Design review of a minibinder against an Actinomycetes sterol-binding protein

The target is a sterol-binding protein from Actinomycetes, or possibly one domain of it.

Target sequence: MADVEDVRAALDQVVATLDDVDDATRARIPDIAVAALVRDHSLAVAADLRGGRLTDVRDVDLVAFRAARLRLTMDSDVLLDLVEGRLSFGRAWARGRVKVDAHLRDLFLLRSFL

The site is largely helical. It spans the target's residues 84 to 114, which mix aromatic, leucine and arginine side chains, and a smaller patch around Thr25. The binder is an 88-residue minibinder, and all replacements are made in it.

Starting design: NFSFLFFLFGGKGFISEKDLAEALKSPEIKKLLQKMADVLDDAEDELEEEGIDDEEEIEEIAKKVMKKLRKLMGKIDDAIEKKMKKKQ

Folding the sequences together gives this model.
């Protein structure tokens, strides 16, 4: 279990990493509102993924988290593994280390990327 | 498609763009991606044919779809890992 300062640093790193991606990678990132819950800290954060950048990053309560159309839930150690490059997102999802909840209409948009 | 899998599995320390492009040539991985598309098609057809507009019903369908997609993602992850192990 990572402490809260490490969780905050990891969230900041996600934002910084997306700010530094190249144009080809940026064009591949969909525009979508997203919320994340770091479950073992009861810490929820929402943001807008727009033009491959995370904007309007803010803490939200659990009511706002559950209202978000795309929701990611993970423990703090999983977040750090993802940010540090020790775990891919696809594996984390497949292995149940990250829970992904999405609105059905947003899932239909995923089809255009398959 | 390359972009979707690279978003999920690619990046520093995991799979290179070149290695992912090679993995996508696999008939096994192509079939699993098609199954993911089929899951979404079936859900869209159900929504339209049954005239479903109730948000609780939509949410339940979404949960079923996500469960199926996660299982298929597990198979894709296994298939990618197998291909990466065969490379020296």
């Amino acid at each position: 279990m990572a402490d809260v300062e490490d969780v905050r640093a990891a969230l900041d790193q996600v934002v910084a990493t997306l700010d530094d991606v190249d144009d080809a990678t940026r064009a591949r990132i969909p525009d979508i509102a997203v919320a994340a819950l770091v479950r073992d800290h009861s810490l929820a954060v929402a943001a807008d993924l727009r033009g491959g950048r995370l904007t309007d990053v803010r803490d939200v309560d659990l009511v706002a988290f559950r209202a978000a159309r795309l929701r990611l839930t993970m423990d703090s150690d999983v977040l750090l593994d993802l940010v540090e490059g020790r775990l891919s997102f696809g594996r984390a999802w497949a292995r149940g280390r990250v829970k992904v909840d999405a609105h059905l209409r947003d899932l239909f948009l995923l089809r255009s990327f398959l | 498609n390359f972009s979707f899998l690279f978003f999920l599995f690619g990046g520093k320390g995991f799979i290179s763009e070149k290695d992912l492009a090679e993995a996508l040539k696999s008939p096994e991985i192509k079939k699993l991606l098609q199954k993911m598309a089929d899951v979404l098609d079936d859900a869209e057809d159900e929504l339209e044919e049954e005239g479903i507009d109730d948000e609780e019903e939509i949410e339940e369908i979404a949960k079923k779809v996500m469960k199926k997609l996660r299982k298929l993602m597990g198979k894709i992850d296994d298939a990618i890992e197998k291909k990466m192990k065969k490379k020296q």

All structures here are computed, and every change in binding is a prediction rather than a measurement. Each trial is made on the working design, the best so far, and compared with it.

Trial 1 makes the replacements Asn1Ser, Ile58Leu and Asp77Met, and gives a better predicted binder. In the binder's fourth helix, Asp77 forms salt bridges with the target's Arg91 and Arg95. Met77 instead lies against target Gly90 and Arg91, while the binder's Asp78 takes up a salt bridge to that arginine, so the design may gain packing without giving up charge pairing. Ser1 hydrogen bonds to target Thr25, and Leu58 only grazes the surface. No replacement can be credited alone, and all three enter the working design.

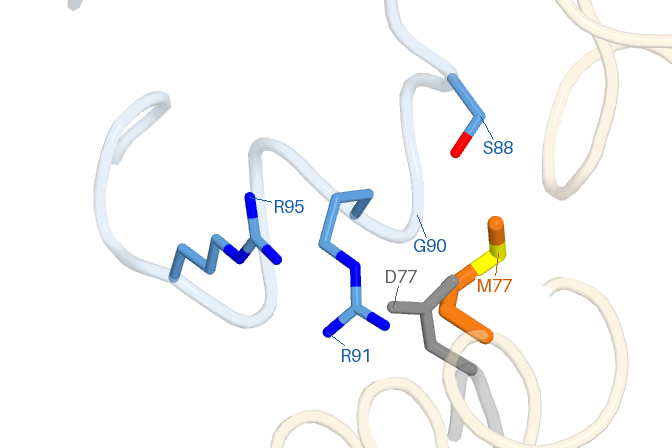
Asp77Met near target Gly90, Arg91 and Arg95, with the old side chain gray, the new one orange and target residues blue. The close-ups each come from a single predicted structure, whose polar contacts are dashed; the text goes by what most predictions agree on, which may be fewer bonds.

Trial 2 combines Phe4Ser, Leu5Ala, Ile61Leu and Gly74Pro, and predicted binding is much weaker. Phe4, in the first helix, covers the target's Leu110 and Phe113, whereas the small, polar serine reaches only Phe113. Proline may also distort the fourth helix. Positions 5 and 61 keep much the same contacts, and the set is dropped.

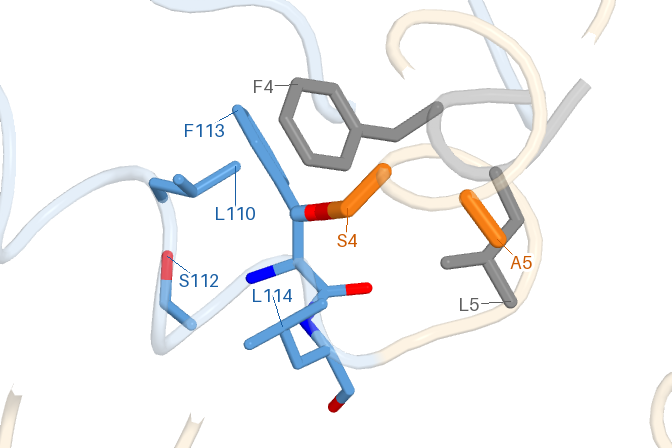
Phe4Ser and Leu5Ala near target Leu110 and Phe113, with the old binder laid onto the new pose.

With Glu44Tyr, Arg70Met and Asp78Gly, trial 3 is less likely to bind, by the model. Each removes a polar link. Tyr44 still touches the target's Phe108 but cannot form a salt bridge with Arg111, and Gly78 gives up target Arg91. Met70 stays against target Trp93 but loses the arginine's hydrogen bonds to the backbone of Trp93 and Ala94. Together these losses probably explain the result, and the working design stands.

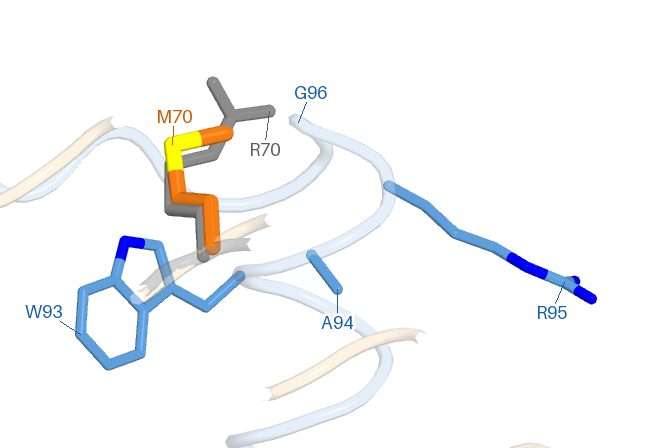
Arg70Met beside target Trp93 and Ala94.

In trial 4, Leu40Ile, Glu44Gln and Glu81Asp are predicted to be tolerated, with about the same binding. Ile40, in the third helix, trades the target's Leu107 and Leu110 for Phe108. Gln44 keeps its contact with Phe108 but loses the salt bridge to target Arg111, while Asp81 pairs with target Arg95 as well as Arg91. The bridge at position 44 therefore seems dispensable, at least in this combination. With no gain, the set is not adopted.

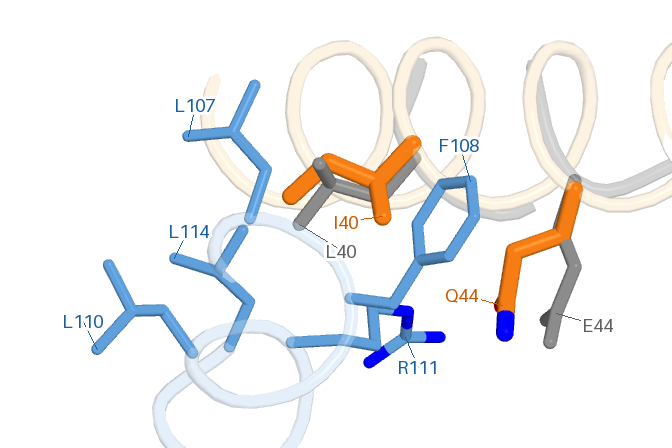
Leu40Ile and Glu44Gln near target Leu107, Phe108, Leu110 and Arg111.

Trial 5 introduces Ser1Ala, Phe7Arg, Glu44Asp and Ala62Gly, and is a far poorer predicted binder. Ala1 loses the hydrogen bond to the target's Thr25, Arg7 leaves target Phe89 where the phenylalanine sat, and Gly62 barely reaches target Leu104. Asp44 keeps the glutamate's contacts, so lost nonpolar packing is a likelier cause, perhaps with a helix loosened by glycine. None is kept.

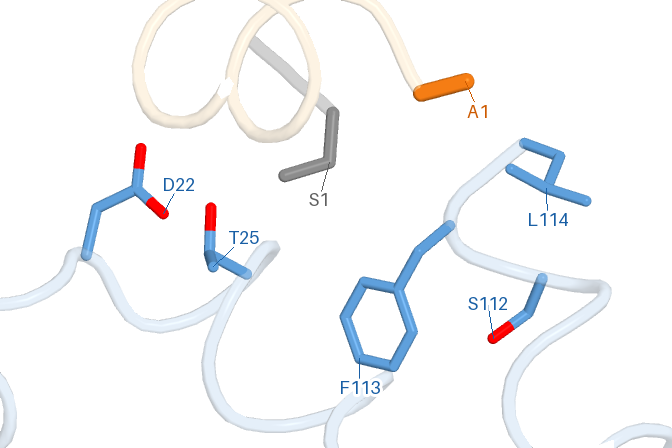
Ser1Ala near target Thr25, Ser112 and Phe113.

Trial 6 tries Ser1Leu, Phe7Ile, Leu40Glu and Ile52Asp, which are predicted to be very damaging. Glu40 and Asp52 gain salt bridges to the target's Arg111 and Arg105, but position 40 no longer covers target Leu107 and Leu110. The pose shifts, Ile7 leaves target Phe89, Leu1 moves to target Leu110, and the binder's Leu8 loses its backbone hydrogen bond with target Gly90. The new charge pairs apparently cannot make up for this, and the set is discarded.

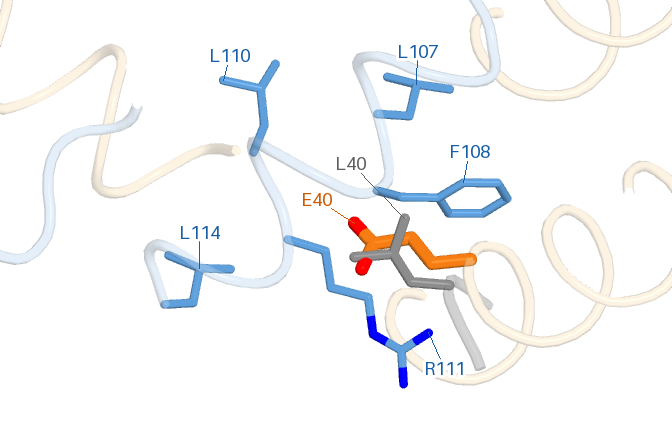
Leu40Glu near target Leu107, Leu110 and Arg111.

For Gly13Phe, Ala37Ile, Met73Phe and Lys87Glu in trial 7, predicted binding is weaker. Met73 spans the target's Gly90, Trp93 and Ala94, and the stiffer phenylalanine misses Ala94. Phe13 touches target Gly85 but loses the glycine's backbone hydrogen bond to it. These losses may outweigh the closer packing of Ile37 on target Arg111 and Leu114. Position 87 stays off the interface, and the working design is unchanged.

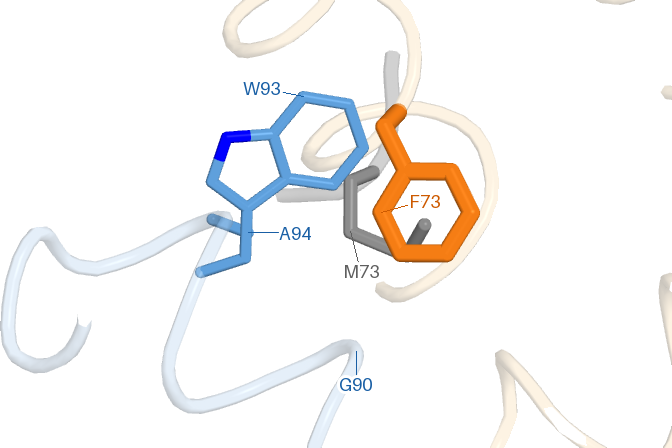
Met73Phe against target Gly90, Trp93 and Ala94.

Trial 8 carries Asp53Glu, Ala62Lys, Val65Ala and Ile80Val, and is a poorer predicted binder. Lys62 keeps the contact with the target's Leu104 and adds a hydrogen bond to the backbone of Ala102. Shortening Val65, however, removes its contact with target Leu107, the most visible cost. Positions 53 and 80 lie off the interface, though they could affect the binder's fold. The set is not retained.

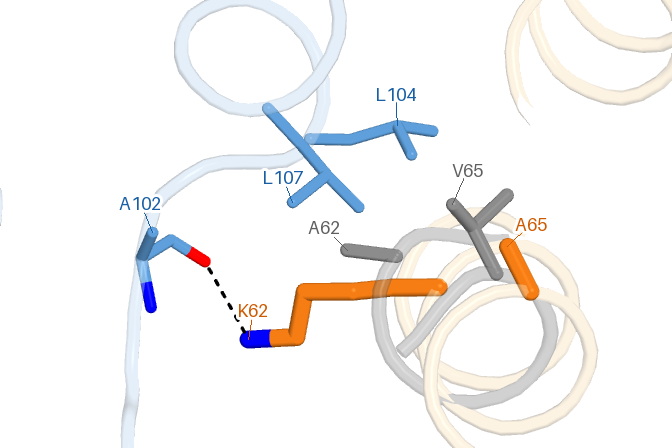
Ala62Lys and Val65Ala near target Ala102, Leu104 and Leu107.

In trial 9, Ser1Asn, Leu40Met, Ala62Glu and Leu69Tyr make the design much less likely to bind, by the model. Asn1 still bonds to the target's Thr25, Met40 swaps target Leu110 for Phe108, and Glu62 and Tyr69 remain on target Leu104 and Trp93, respectively. The contacts do not explain so large a fall. The working design stays.

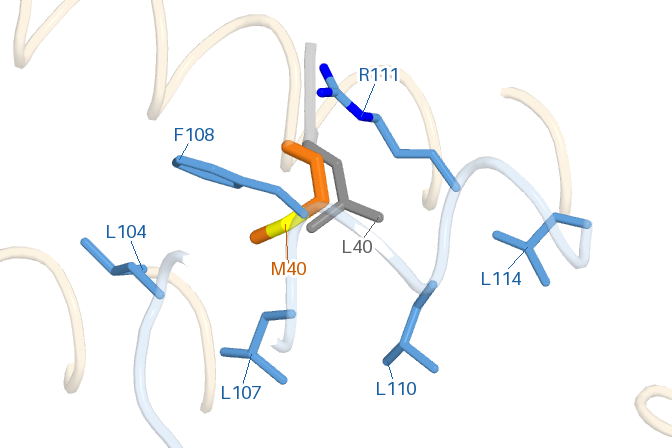
Leu40Met near target Leu107, Phe108, Leu110 and Arg111.

Trial 10 brings Ser1Asp, Leu40Tyr, Leu47Lys and Leu69Glu, and predicted binding is far weaker. The binder takes a different pose, in which Asp1 and Lys47 have no lasting contact and Tyr40 moves to the target's Leu104. Leu47 had covered target Leu104 and Phe108, and Glu69 now sets a charge against target Trp93. Replacing these leucines probably spoils the nonpolar face that seats the binder. Nothing is carried forward.

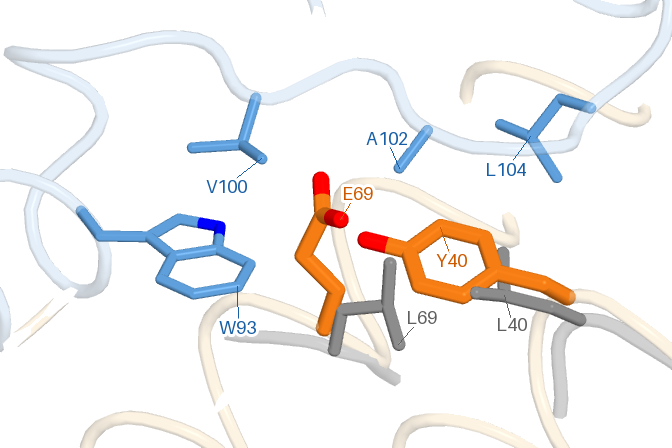
Leu40Tyr and Leu69Glu near target Trp93 and Leu104, with the old binder laid onto the new pose.

Phe4His, Leu47Val, Ile52Phe and Met73Glu, in trial 11, are predicted to be strongly damaging. His4 gains a hydrogen bond to the backbone of the target's Phe113 but leaves Leu110. Val47 falls short of target Phe108, and Glu73 loses target Ala94 while placing a charge beside Trp93. Phe52 remains marginal. Shorter or more polar side chains seem ill suited to these nonpolar patches, and the set is dropped.

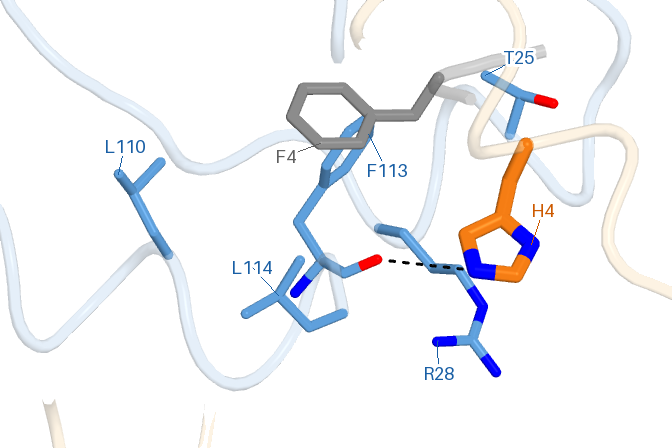
Phe4His among target Thr25, Arg28, Leu110 and Phe113.

Trial 12 makes Leu8Gln, Glu44Arg, Arg70Asn and Glu81Leu, giving a much poorer predicted binder. The model cannot place it with confidence, so only the old contacts offer clues. Leu8 rests on the target's Phe89, Arg70 bonds to the target backbone, and Glu44 and Glu81 pair with target Arg111 and Arg91. An arginine at 44 would face a like charge, and asparagine may be too short at 70. The working design is kept.

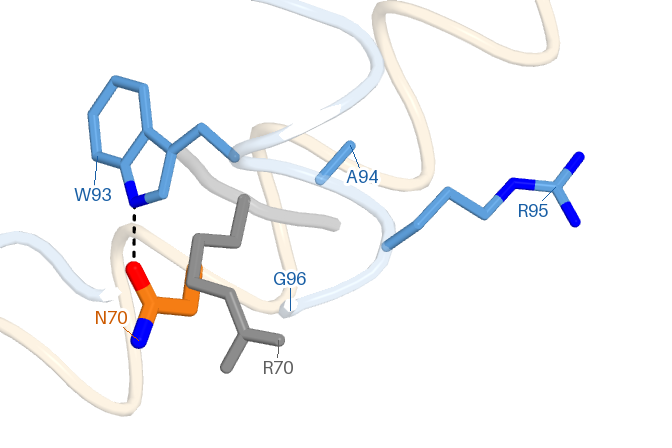
Arg70Asn near target Trp93 and Ala94.

With Phe4Leu, Ala37Val, Ala62Lys and Met84Ala in trial 13, predicted binding is stronger. Leu4 gives up the target's Leu110 but settles among Thr25, Ile29 and Phe113. Val37 packs against target Arg111 and Leu114, which alanine only brushed, and Lys62 again bonds to the backbone of target Ala102, now with Val65 intact. Position 84 makes no contact. Fuller packing and the added bond plausibly share the gain, and all four join the working design.

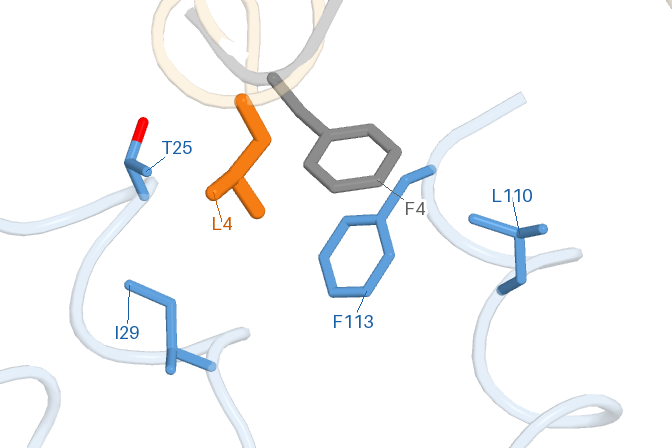
Phe4Leu among target Thr25, Ile29, Leu110 and Phe113.

Trial 14 applies Phe14Gly, Leu47Val and Glu50Asn, and is less likely to bind, by the model. Gly14 gives up the loop's packing on the target's Ser88, and Val47 again misses target Phe108 and only grazes Leu104. Either loss could be responsible, while position 50 stays out of contact. The set is not adopted.

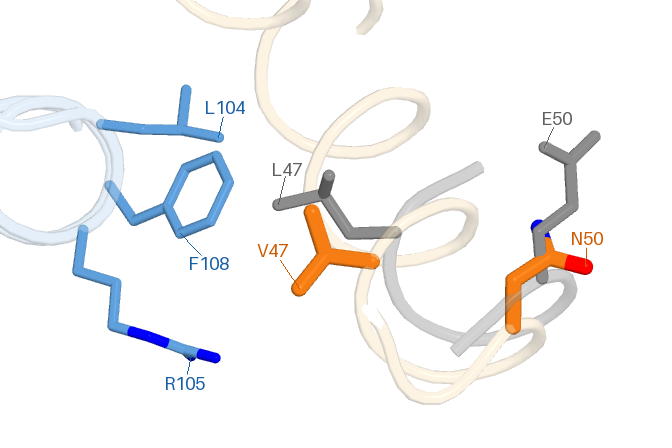
Leu47Val and Glu50Asn near target Leu104, Arg105 and Phe108.

In trial 15, Leu4Phe, Gly11Leu, Lys12Ala and Lys62Glu yield a far poorer predicted binder. Phe4 touches the target's Pro30 and Phe113 but leaves Thr25 and Ile29. Glu62 exchanges the bond to target Ala102 for one to the Leu104 backbone. In the loop, Leu11 adds little, and Ala12 takes over the backbone bond to target Gly85 from the binder's Gly13. These exchanges do not clearly account for the size of the loss, and none is kept.

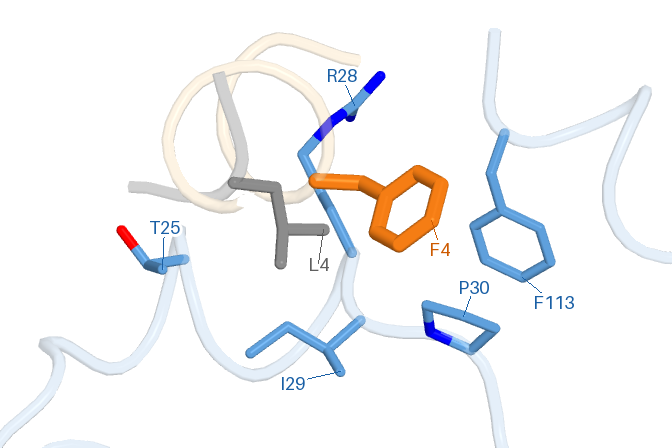
Leu4Phe near target Thr25, Ile29, Pro30 and Phe113.

Trial 16 groups Phe14Gly, Glu17Ala and Leu58Met, and predicted binding is weaker. Gly14 forms a backbone hydrogen bond with the target's Gly85 but no longer covers Ser88. Met58 reaches target Arg105, and position 17 is off the interface. As in trial 14, the binder's Lys62 loses its bond and Met77 leaves target Ser88, suggesting that Phe14 helps hold the wider interface. The working design stands.

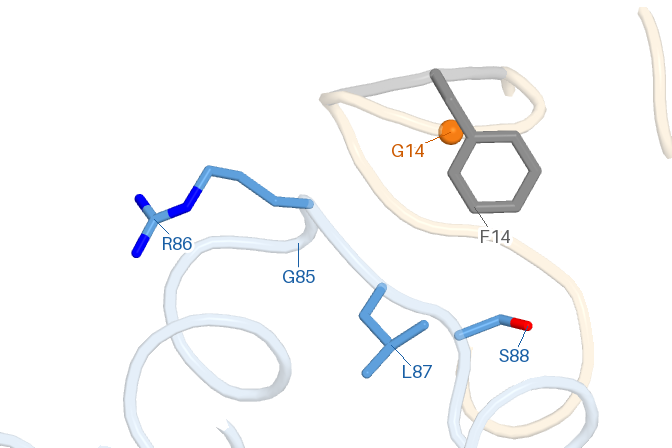
Phe14Gly beside target Gly85 and Ser88.

Trial 17 tests Gly10Leu, Phe14Gln, Leu69Val and Glu81Leu, which are predicted to be very damaging. Gln14 stays on the target's Ser88 and bonds to the Gly85 backbone, while Leu10 makes only slight contact. The backbone pairing with target Gly90 slips from the binder's Leu8 to Phe9. Leu81 forfeits the salt bridge to target Arg91, and the smaller Val69 still touches target Trp93. The rearranged backbone and lost charge pair may both contribute, and the set is dropped.

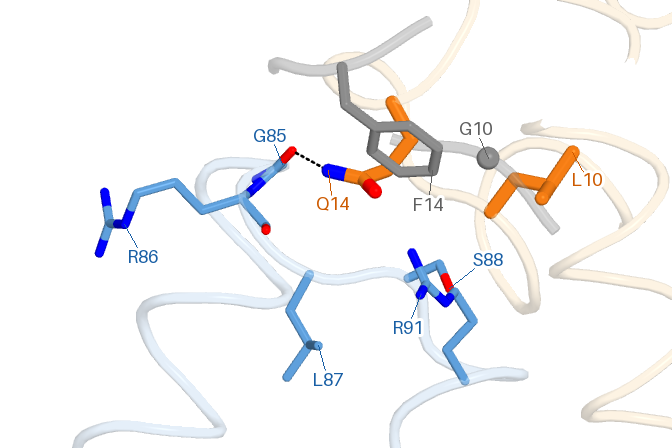
Phe14Gln and Gly10Leu near target Gly85, Leu87 and Ser88.

The best design overall comes from trial 13 and carries Asn1Ser, Phe4Leu, Ala37Val, Ile58Leu, Ala62Lys, Asp77Met and Met84Ala. It is a far better predicted binder than the start, with a confidently modelled interface.

Final design: SFSLLFFLFGGKGFISEKDLAEALKSPEIKKLLQKMVDVLDDAEDELEEEGIDDEEELEEIKKKVMKKLRKLMGKIMDAIEKKAKKKQ

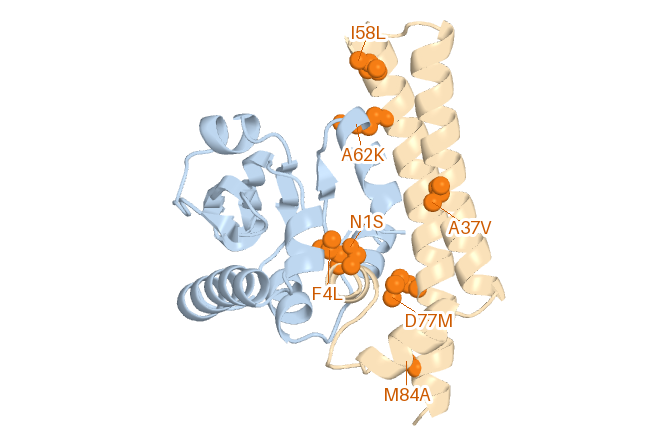
The whole final complex, with the target pale blue, the binder pale orange and side chains that differ from the start as orange spheres.

Because the replacements come in groups, preferences at single positions are inferences. The predictions favor a broad, closely fitted nonpolar face on the binder. Leu4 meets the target's Ile29 and Phe113, Phe7 meets Phe89, and Phe14 meets Ser88. The binder's Val37, Leu40, Leu47 and Val65 cover the target's stretch from Leu104 to Leu114, with isoleucine apparently tolerated at 40. Its Met66, Leu69, Met73 and Met77 supply aliphatic packing around target Gly90 and Trp93.

Around that face, the predictions favor long basic side chains at binder positions 62 and 70, which reach the target backbone, and acids at 41, 78 and 81 facing target Arg111 and Arg91. Position 44 seems to accept glutamate or glutamine. They also favor keeping the binder's loop glycines and its backbone bonds to target Gly85 and Gly90. They disfavor charges at binder positions 7, 40, 47, 69 and 73, polar residues at 4, shorter side chains at 14, 47 and 65, and salt bridges gained at the expense of nonpolar packing.